# A nanobody against a *Nonomuraea* family I36 peptidase inhibitor

Target, peptidase inhibitor family I36 from *Nonomuraea*: MNLSRSTAVALAAIAMTGPLLSTAGPAAARSASAWNCTSLSGSSDSTSDKGGRDVWAECHKGNEWVRAYFRAYKETLELEDHHGSDPNSVVAYLTVAGVGTARFEGAGLRDRSYDEGKAVSVKVCTSDSSTKVCHTQGGGRT

Starting nanobody, numbered sequentially: QVQLVETGGGLVQPGGSLRLSCTASGFTFDDYFMTWYRQAPGKQRELVAVINPGGDVSNYTDSVRGRFTISRDNTKNMVYLQMNSLKPEDTAVYYCNVRSLDSWGQGTQVTVSS

Computed backbone of the complex, before any changes:
Amino acid sequence: MNLSRSTAVALAAIAMTGPLLSTAGPAAARSASAWNCTSLSGSSDSTSDKGGRDVWAECHKGNEWVRAYFRAYKETLELEDHHGSDPNSVVAYLTVAGVGTARFEGAGLRDRSYDEGKAVSVKVCTSDSSTKVCHTQGGGRT
Amino acid sequence: QVQLVETGGGLVQPGGSLRLSCTASGFTFDDYFMTWYRQAPGKQRELVAVINPGGDVSNYTDSVRGRFTISRDNTKNMVYLQMNSLKPEDTAVYYCNVRSLDSWGQGTQVTVSS
């Protein structure tokens, strides 16, 4: 406890007594080790399912990463958990327009059957804990 | 049983170009994202480029964006890294990698020196 509430005080107050934005500086330095959920996420036309689109959401931090990958061909969702430092399971949500959202916990390959032409988005979360980081990626289509 | 073999490294002057190739076997190549990493002496290994299974979406670390291009040929189980406008700081061992399988080649040395 002690300085847990004064956590930011202990870290930020020292460097920030001169009216600098140095509190943002340390936060920026810590954010360099934060999860990146955008640079490796995306969507693309399916090569095997005409009119379909694949979509994947990925978060990474250093050598750790998680990904939810929807393929329009055979309508599969592959969830990968390379977040070994956190014992909690990766979580993904698959949202299909007109159908709804399904939740998946833990790595694995799943398949579902949907009508063609529905917009798809996937959301990946680094764990099922309260400290999780999540990202939603759109652009998929069944 | 997964094998990844990199070729195409060498010595090149600053501003020069090289094309790295990686031959893959022992897995269903066109189901996986493919990645190039590099490691300079005394440094941690860093991601350079990644390409999706279909080959139409790629991403890069900022220091190489606009100079390097990753591509793949799924009919030959090959992945490539075209490196243009090379700089001394690009000197490293370059590795072909499948992150989902934690599988690595032995690497190919790229040295950029005048």

All structures and outcomes below were computed, and none was confirmed by experiment.

## p.Ser100Ala

The mutation p.Ser100Ala, in CDR3, was computed to be strongly unfavorable. Ser100 had hydrogen-bonded to target Arg67 and Glu80, whereas the alanine candidate could not be placed reliably. Since alanine lacks only the hydroxyl, that group probably helped anchor the loop between these charged residues.

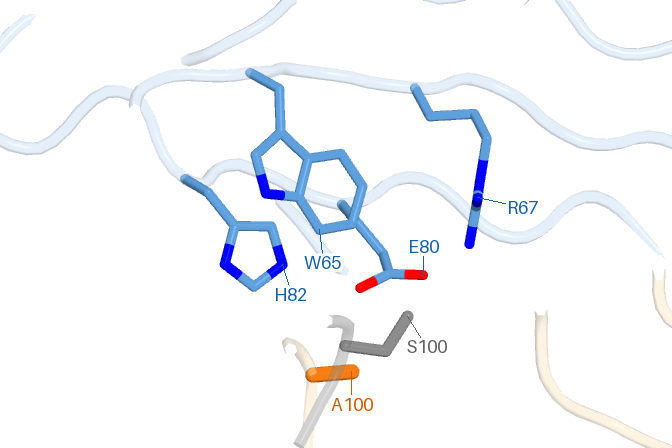
The p.Ser100Ala candidate overlaid on the parent pose near target Arg67 and Glu80, with the old side chain gray, the new one orange and target residues blue. These views use one predicted model apiece and draw its polar contacts as dashes; the text goes by what most predictions agree on, which may be fewer bonds.

## p.Val57Tyr + p.Ser58Ala + p.Asn59Met

With p.Val57Tyr + p.Ser58Ala + p.Asn59Met in CDR2, the modelled interface improved, and this candidate became the parent sequence. In a shifted pose, Tyr57 kept valine's contact with target Trp56 and also reached Gly42 and Ser43. Met59 exchanged asparagine's hydrogen bond to the target Ser39 backbone for contact with Leu40 and Trp56. Position 58 made no lasting contact either way. Fuller coverage of a hydrophobic patch plausibly helped, although no mutation could be credited individually.

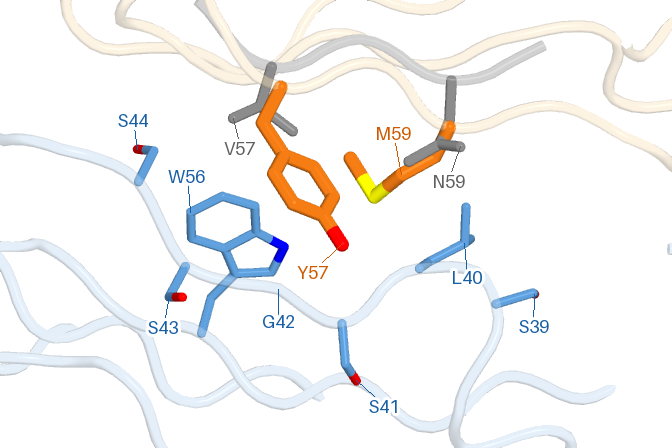
Mutations p.Val57Tyr and p.Asn59Met beside target Leu40, Gly42, Ser43 and Trp56.

## p.Pro53Ser + p.Met59Tyr

The CDR2 pair p.Pro53Ser + p.Met59Tyr gave a much poorer predicted binder. Pro53 had rested against target Tyr69, which serine only grazed after the pose moved. Tyr59 lay against target Ser39 and Leu40 but lost methionine's contact with Trp56. Removing proline's rigid, nonpolar ring or replacing the adaptable methionine could each have been costly.

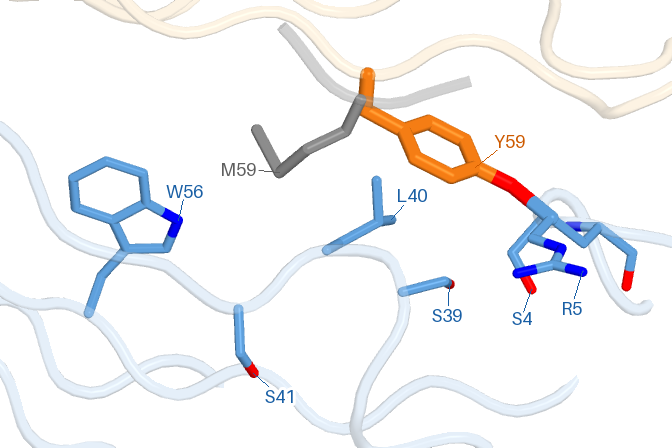
Mutation p.Met59Tyr near target Ser39, Leu40 and Trp56.

## p.Asn52Lys + p.Gly54Ser

Also in CDR2, p.Asn52Lys + p.Gly54Ser underperformed badly in silico. Like asparagine, Lys52 hydrogen-bonded to target Ser44 and touched Trp56, and it added a bond to the Asp45 backbone and a salt bridge with target Asp54. Binder Ser54 sat against target Thr47, which glycine had only brushed. However, the pose shifted, separating binder Pro53 from target Tyr69 and binder Tyr57 from target Gly42. The new interactions may have come at the expense of the loop's overall fit.

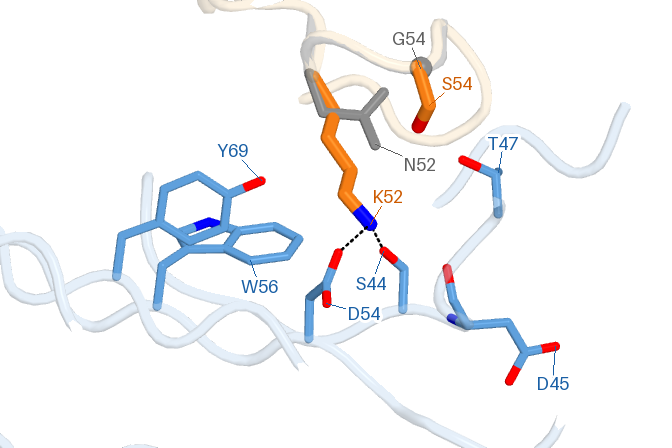
Mutations p.Asn52Lys and p.Gly54Ser near target Ser44, Asp45, Thr47 and Asp54, with the parent overlaid on the new pose.

## p.Asp31Glu + p.Arg99Ala

Combining p.Asp31Glu in CDR1 with p.Arg99Ala in CDR3 was predicted to be severely damaging, and left the binding mode uncertain. Asp31 had made a backbone hydrogen bond to target Arg71, which glutamate could in principle retain. Arg99, despite lying near the like-charged target Arg67, had formed a salt bridge with Glu58 and leaned on Trp65. Alanine can replace neither interaction, making it the likelier, though unproven, cause.

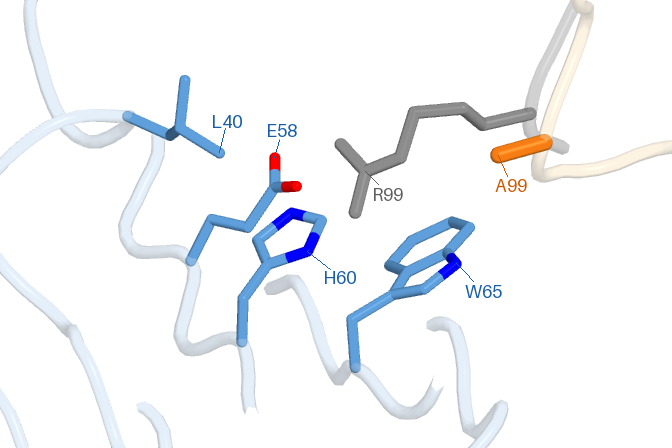
Mutation p.Arg99Ala near target Glu58 and Trp65.

## p.Ser100Asn

The modelled interface deteriorated sharply with p.Ser100Asn. Asparagine touched target Glu80 and kept serine's hydrogen bond to it, but lost the bond to Arg67. The pose moved, and even the easing of like-charge proximity between binder Arg99 and target Arg67 did not compensate. Polarity alone was apparently insufficient here, and serine's small size may also have mattered.

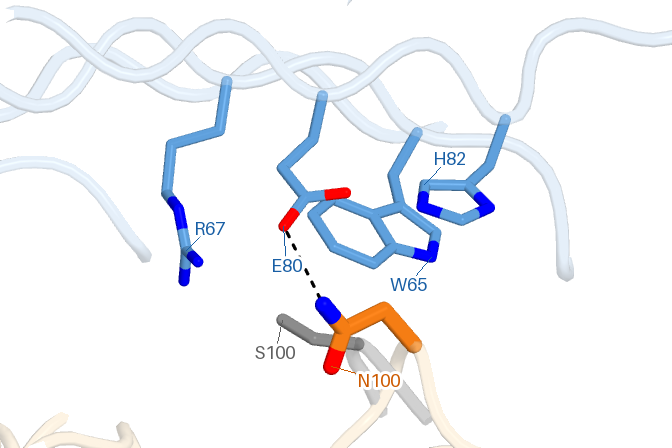
Mutation p.Ser100Asn beside target Arg67 and Glu80.

## p.Asp56Leu + p.Tyr57Met + p.Arg99Phe

The candidate carrying p.Asp56Leu + p.Tyr57Met + p.Arg99Phe was a far poorer predicted binder, with no dependable placement. Leucine could not reproduce binder Asp56's hydrogen bond to target Ser44, methionine removed the ring lying across Gly42, Ser43 and Trp56, and phenylalanine offered no charge to Glu58. Any of these losses might have contributed.

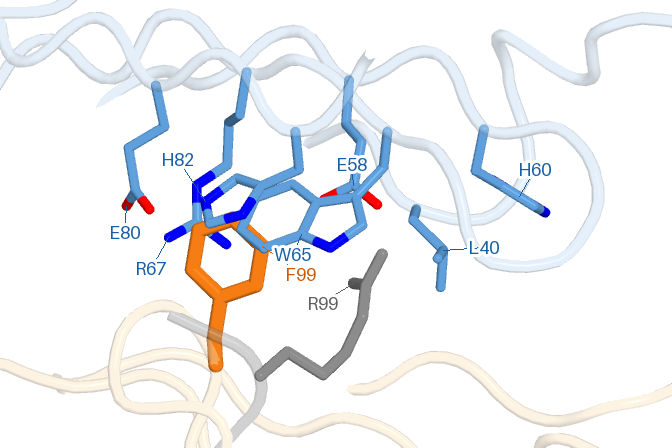
Mutation p.Arg99Phe overlaid on the parent pose near target Glu58, Trp65 and Arg67.

## p.Tyr57Ser + p.Arg99Asp + p.Ser100Tyr

Together, p.Tyr57Ser + p.Arg99Asp + p.Ser100Tyr were computed to be highly unfavorable. No trustworthy complex emerged, so the reasons remained inferences. Ser57 offered little surface to target Trp56, Asp99 put a negative charge where arginine had paired with target Glu58, and Tyr100 brought bulk where serine had bridged target Arg67 and Glu80.

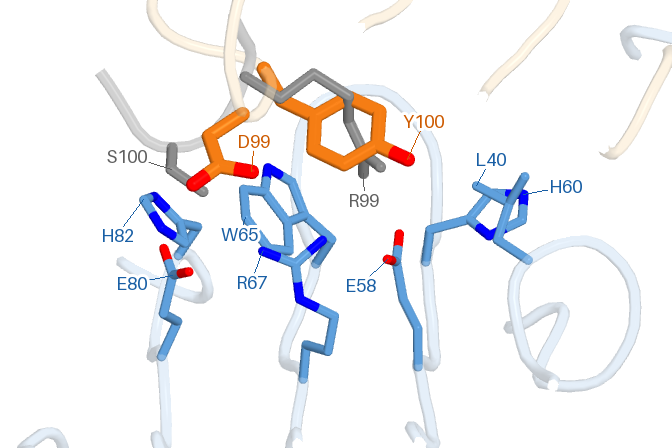
Mutations p.Arg99Asp and p.Ser100Tyr overlaid on the parent pose near target Glu58, Arg67 and Glu80.

## p.Asp56Glu + p.Tyr57Trp

The CDR2 mutations p.Asp56Glu + p.Tyr57Trp were predicted to be advantageous and entered the parent sequence. Glu56 gave up aspartate's hydrogen bond to target Ser44 and lay against Thr47. Trp57 left target Gly42 and Ser43 and settled against Leu40 and Trp56, a nonpolar surface that should suit a broad indole ring. As the pose adjusted, binder Met59 lost target Trp56 and gained Ser39.

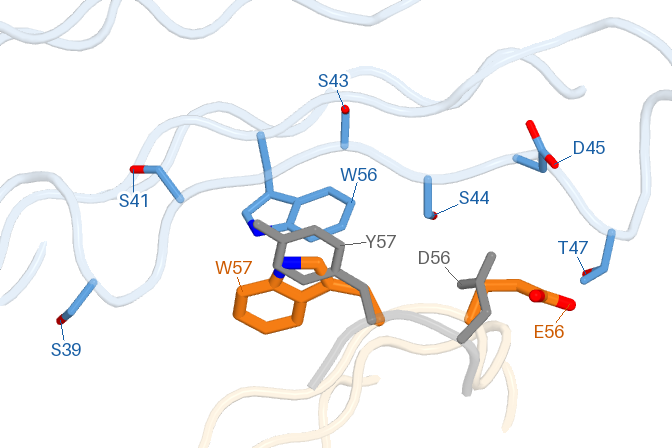
Mutations p.Asp56Glu and p.Tyr57Trp near target Ser44, Thr47 and Trp56.

## p.Trp57Tyr

The reversion p.Trp57Tyr underperformed in silico. Tyrosine still met target Trp56 but touched Gly42 in place of Leu40, and in the altered pose binder Met59 lost target Ser39. This single mutation showed that tryptophan was favored alongside binder Glu56, probably because it spanned both hydrophobic target residues.

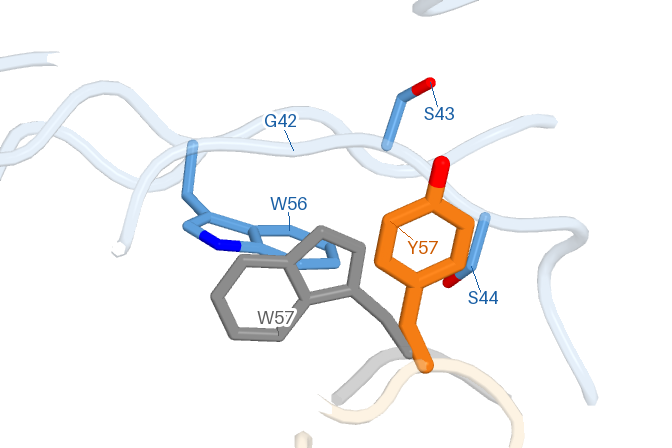
Mutation p.Trp57Tyr near target Gly42 and Trp56, with the parent overlaid on the new pose.

## p.Asp31Leu + p.Phe33Asn + p.Gly54Lys

With p.Asp31Leu + p.Phe33Asn + p.Gly54Lys, the modelled interface deteriorated greatly, and the nanobody's position became uncertain. In CDR1, Phe33 had nestled among target Trp56, Arg67 and Tyr69, a site that small, polar asparagine would fill poorly. The other mutations could also have contributed, by disturbing binder Asp31's backbone bond to target Arg71 or crowding target Thr47 with lysine.

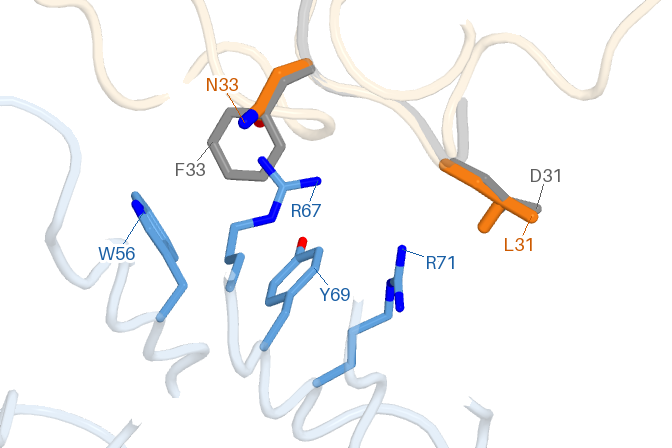
Mutations p.Asp31Leu and p.Phe33Asn overlaid on the parent pose near target Trp56, Arg67, Tyr69 and Arg71.

## p.Asp31Gln + p.Phe33Tyr + p.Trp57Ile

The set p.Asp31Gln + p.Phe33Tyr + p.Trp57Ile was predicted to be very damaging and yielded no reliable complex. Glutamine removed a negative charge near target Arg71, tyrosine added a hydroxyl to the ring held by Trp56, Arg67 and Tyr69, and isoleucine offered less surface to Leu40 and Trp56. Their separate effects could not be resolved.

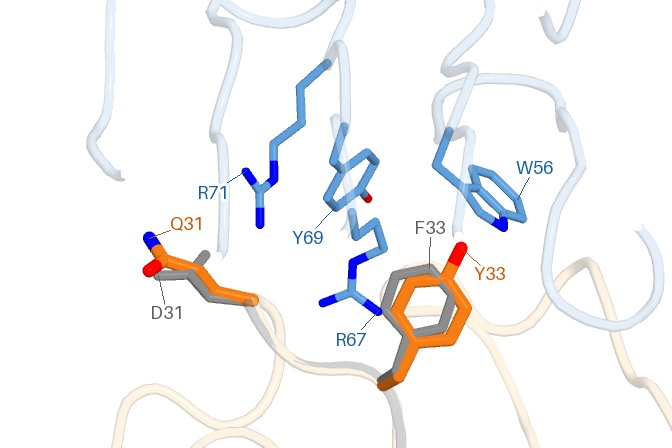
Mutations p.Asp31Gln and p.Phe33Tyr overlaid on the parent pose near target Trp56, Arg67, Tyr69 and Arg71.

## p.Glu56Asn

Introducing p.Glu56Asn produced a better predicted binder, which became the parent sequence. Where glutamate had simply rested against target Thr47, asparagine hydrogen-bonded to Ser44 and the Asp45 backbone. A shorter, neutral amide that can both donate and accept hydrogen bonds seemed better matched to this polar strand.

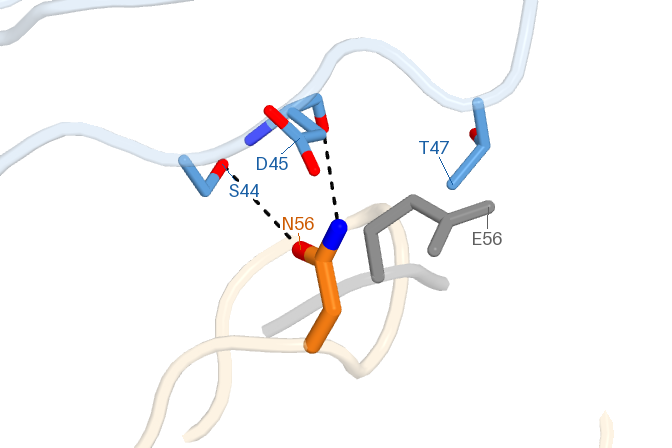
Mutation p.Glu56Asn beside target Ser44, Asp45 and Thr47.

## p.Gly54Asp + p.Ser100Gly

The pair p.Gly54Asp + p.Ser100Gly was computed to be unfavorable. Unlike glycine, binder Asp54 hydrogen-bonded to the side chain and backbone of target Thr47 and formed a salt bridge with Arg71, but it also approached the like-charged target Asp54. As the pose shifted, binder Asp31 traded its backbone bond to target Arg71 for a salt bridge. Gly100 lost serine's remaining hydrogen bond, to target Glu80, and only skimmed Trp65 and His82. That loss or the charge repulsion may have outweighed the gains.

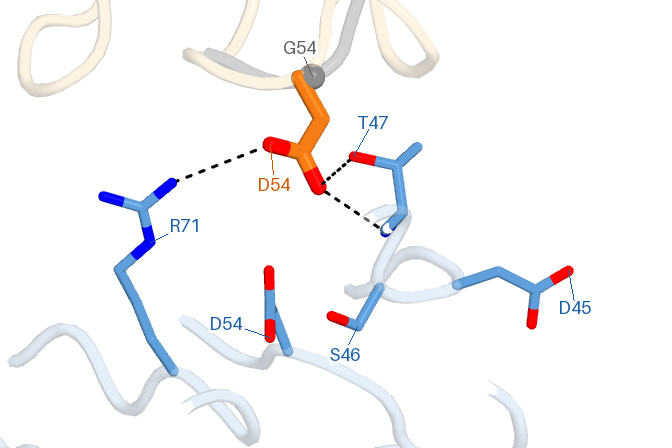
Mutation p.Gly54Asp near target Thr47, Asp54 and Arg71.

## p.Phe33Tyr + p.Arg99Gly

The candidate with p.Phe33Tyr + p.Arg99Gly underperformed heavily in silico and had no convincing binding mode. Glycine removed the side chain that had engaged target Glu58 and Trp65, while tyrosine's hydroxyl may have fitted poorly among target Trp56, Arg67 and Tyr69. Neither mutation was tested alone.

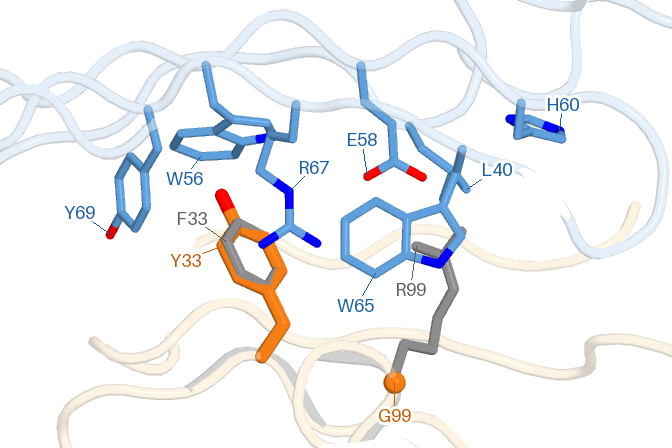
Mutations p.Phe33Tyr and p.Arg99Gly overlaid on the parent pose near target Trp56, Glu58, Trp65, Arg67 and Tyr69.

## The resulting design

The best design carried p.Asp56Asn + p.Val57Trp + p.Ser58Ala + p.Asn59Met, all in CDR2. It was a far better predicted binder than the starting nanobody, with a confidently modelled interface.

Final nanobody: QVQLVETGGGLVQPGGSLRLSCTASGFTFDDYFMTWYRQAPGKQRELVAVINPGGNWAMYTDSVRGRFTISRDNTKNMVYLQMNSLKPEDTAVYYCNVRSLDSWGQGTQVTVSS

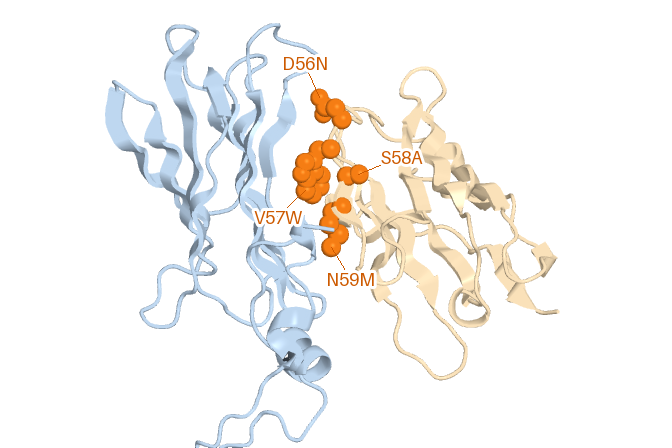
The final complex, with the target pale blue, the nanobody pale orange and side chains that differ from the start as orange spheres.

## What the predictions favored

The predictions favored nonpolar coverage of target Leu40, Trp56 and Tyr69. Binder Trp57 spanned the first two, while binder Met59, Val50 and framework Leu47 also met Leu40. Binder Phe33 lay against target Trp56, Arg67 and Tyr69, with binder Pro53 also touching Tyr69.

Around this core, compact polar side chains were preferred: binder Asn52 and Asn56 for the target's Ser44–Asp45 strand, and binder Ser100 for target Glu80. Binder Arg99 supplied a positive charge for target Glu58, and binder Asp31 a backbone bond to target Arg71.

Single mutations argued against alanine or asparagine at binder position 100, and preferred tryptophan to tyrosine at 57 and asparagine to glutamate at 56. Replacing binder Asp31, Phe33, Asn52, Pro53, Gly54 or Arg99 always accompanied poorer predictions, though only in combinations. Extra salt bridges did not ensure improvement when established contacts were lost.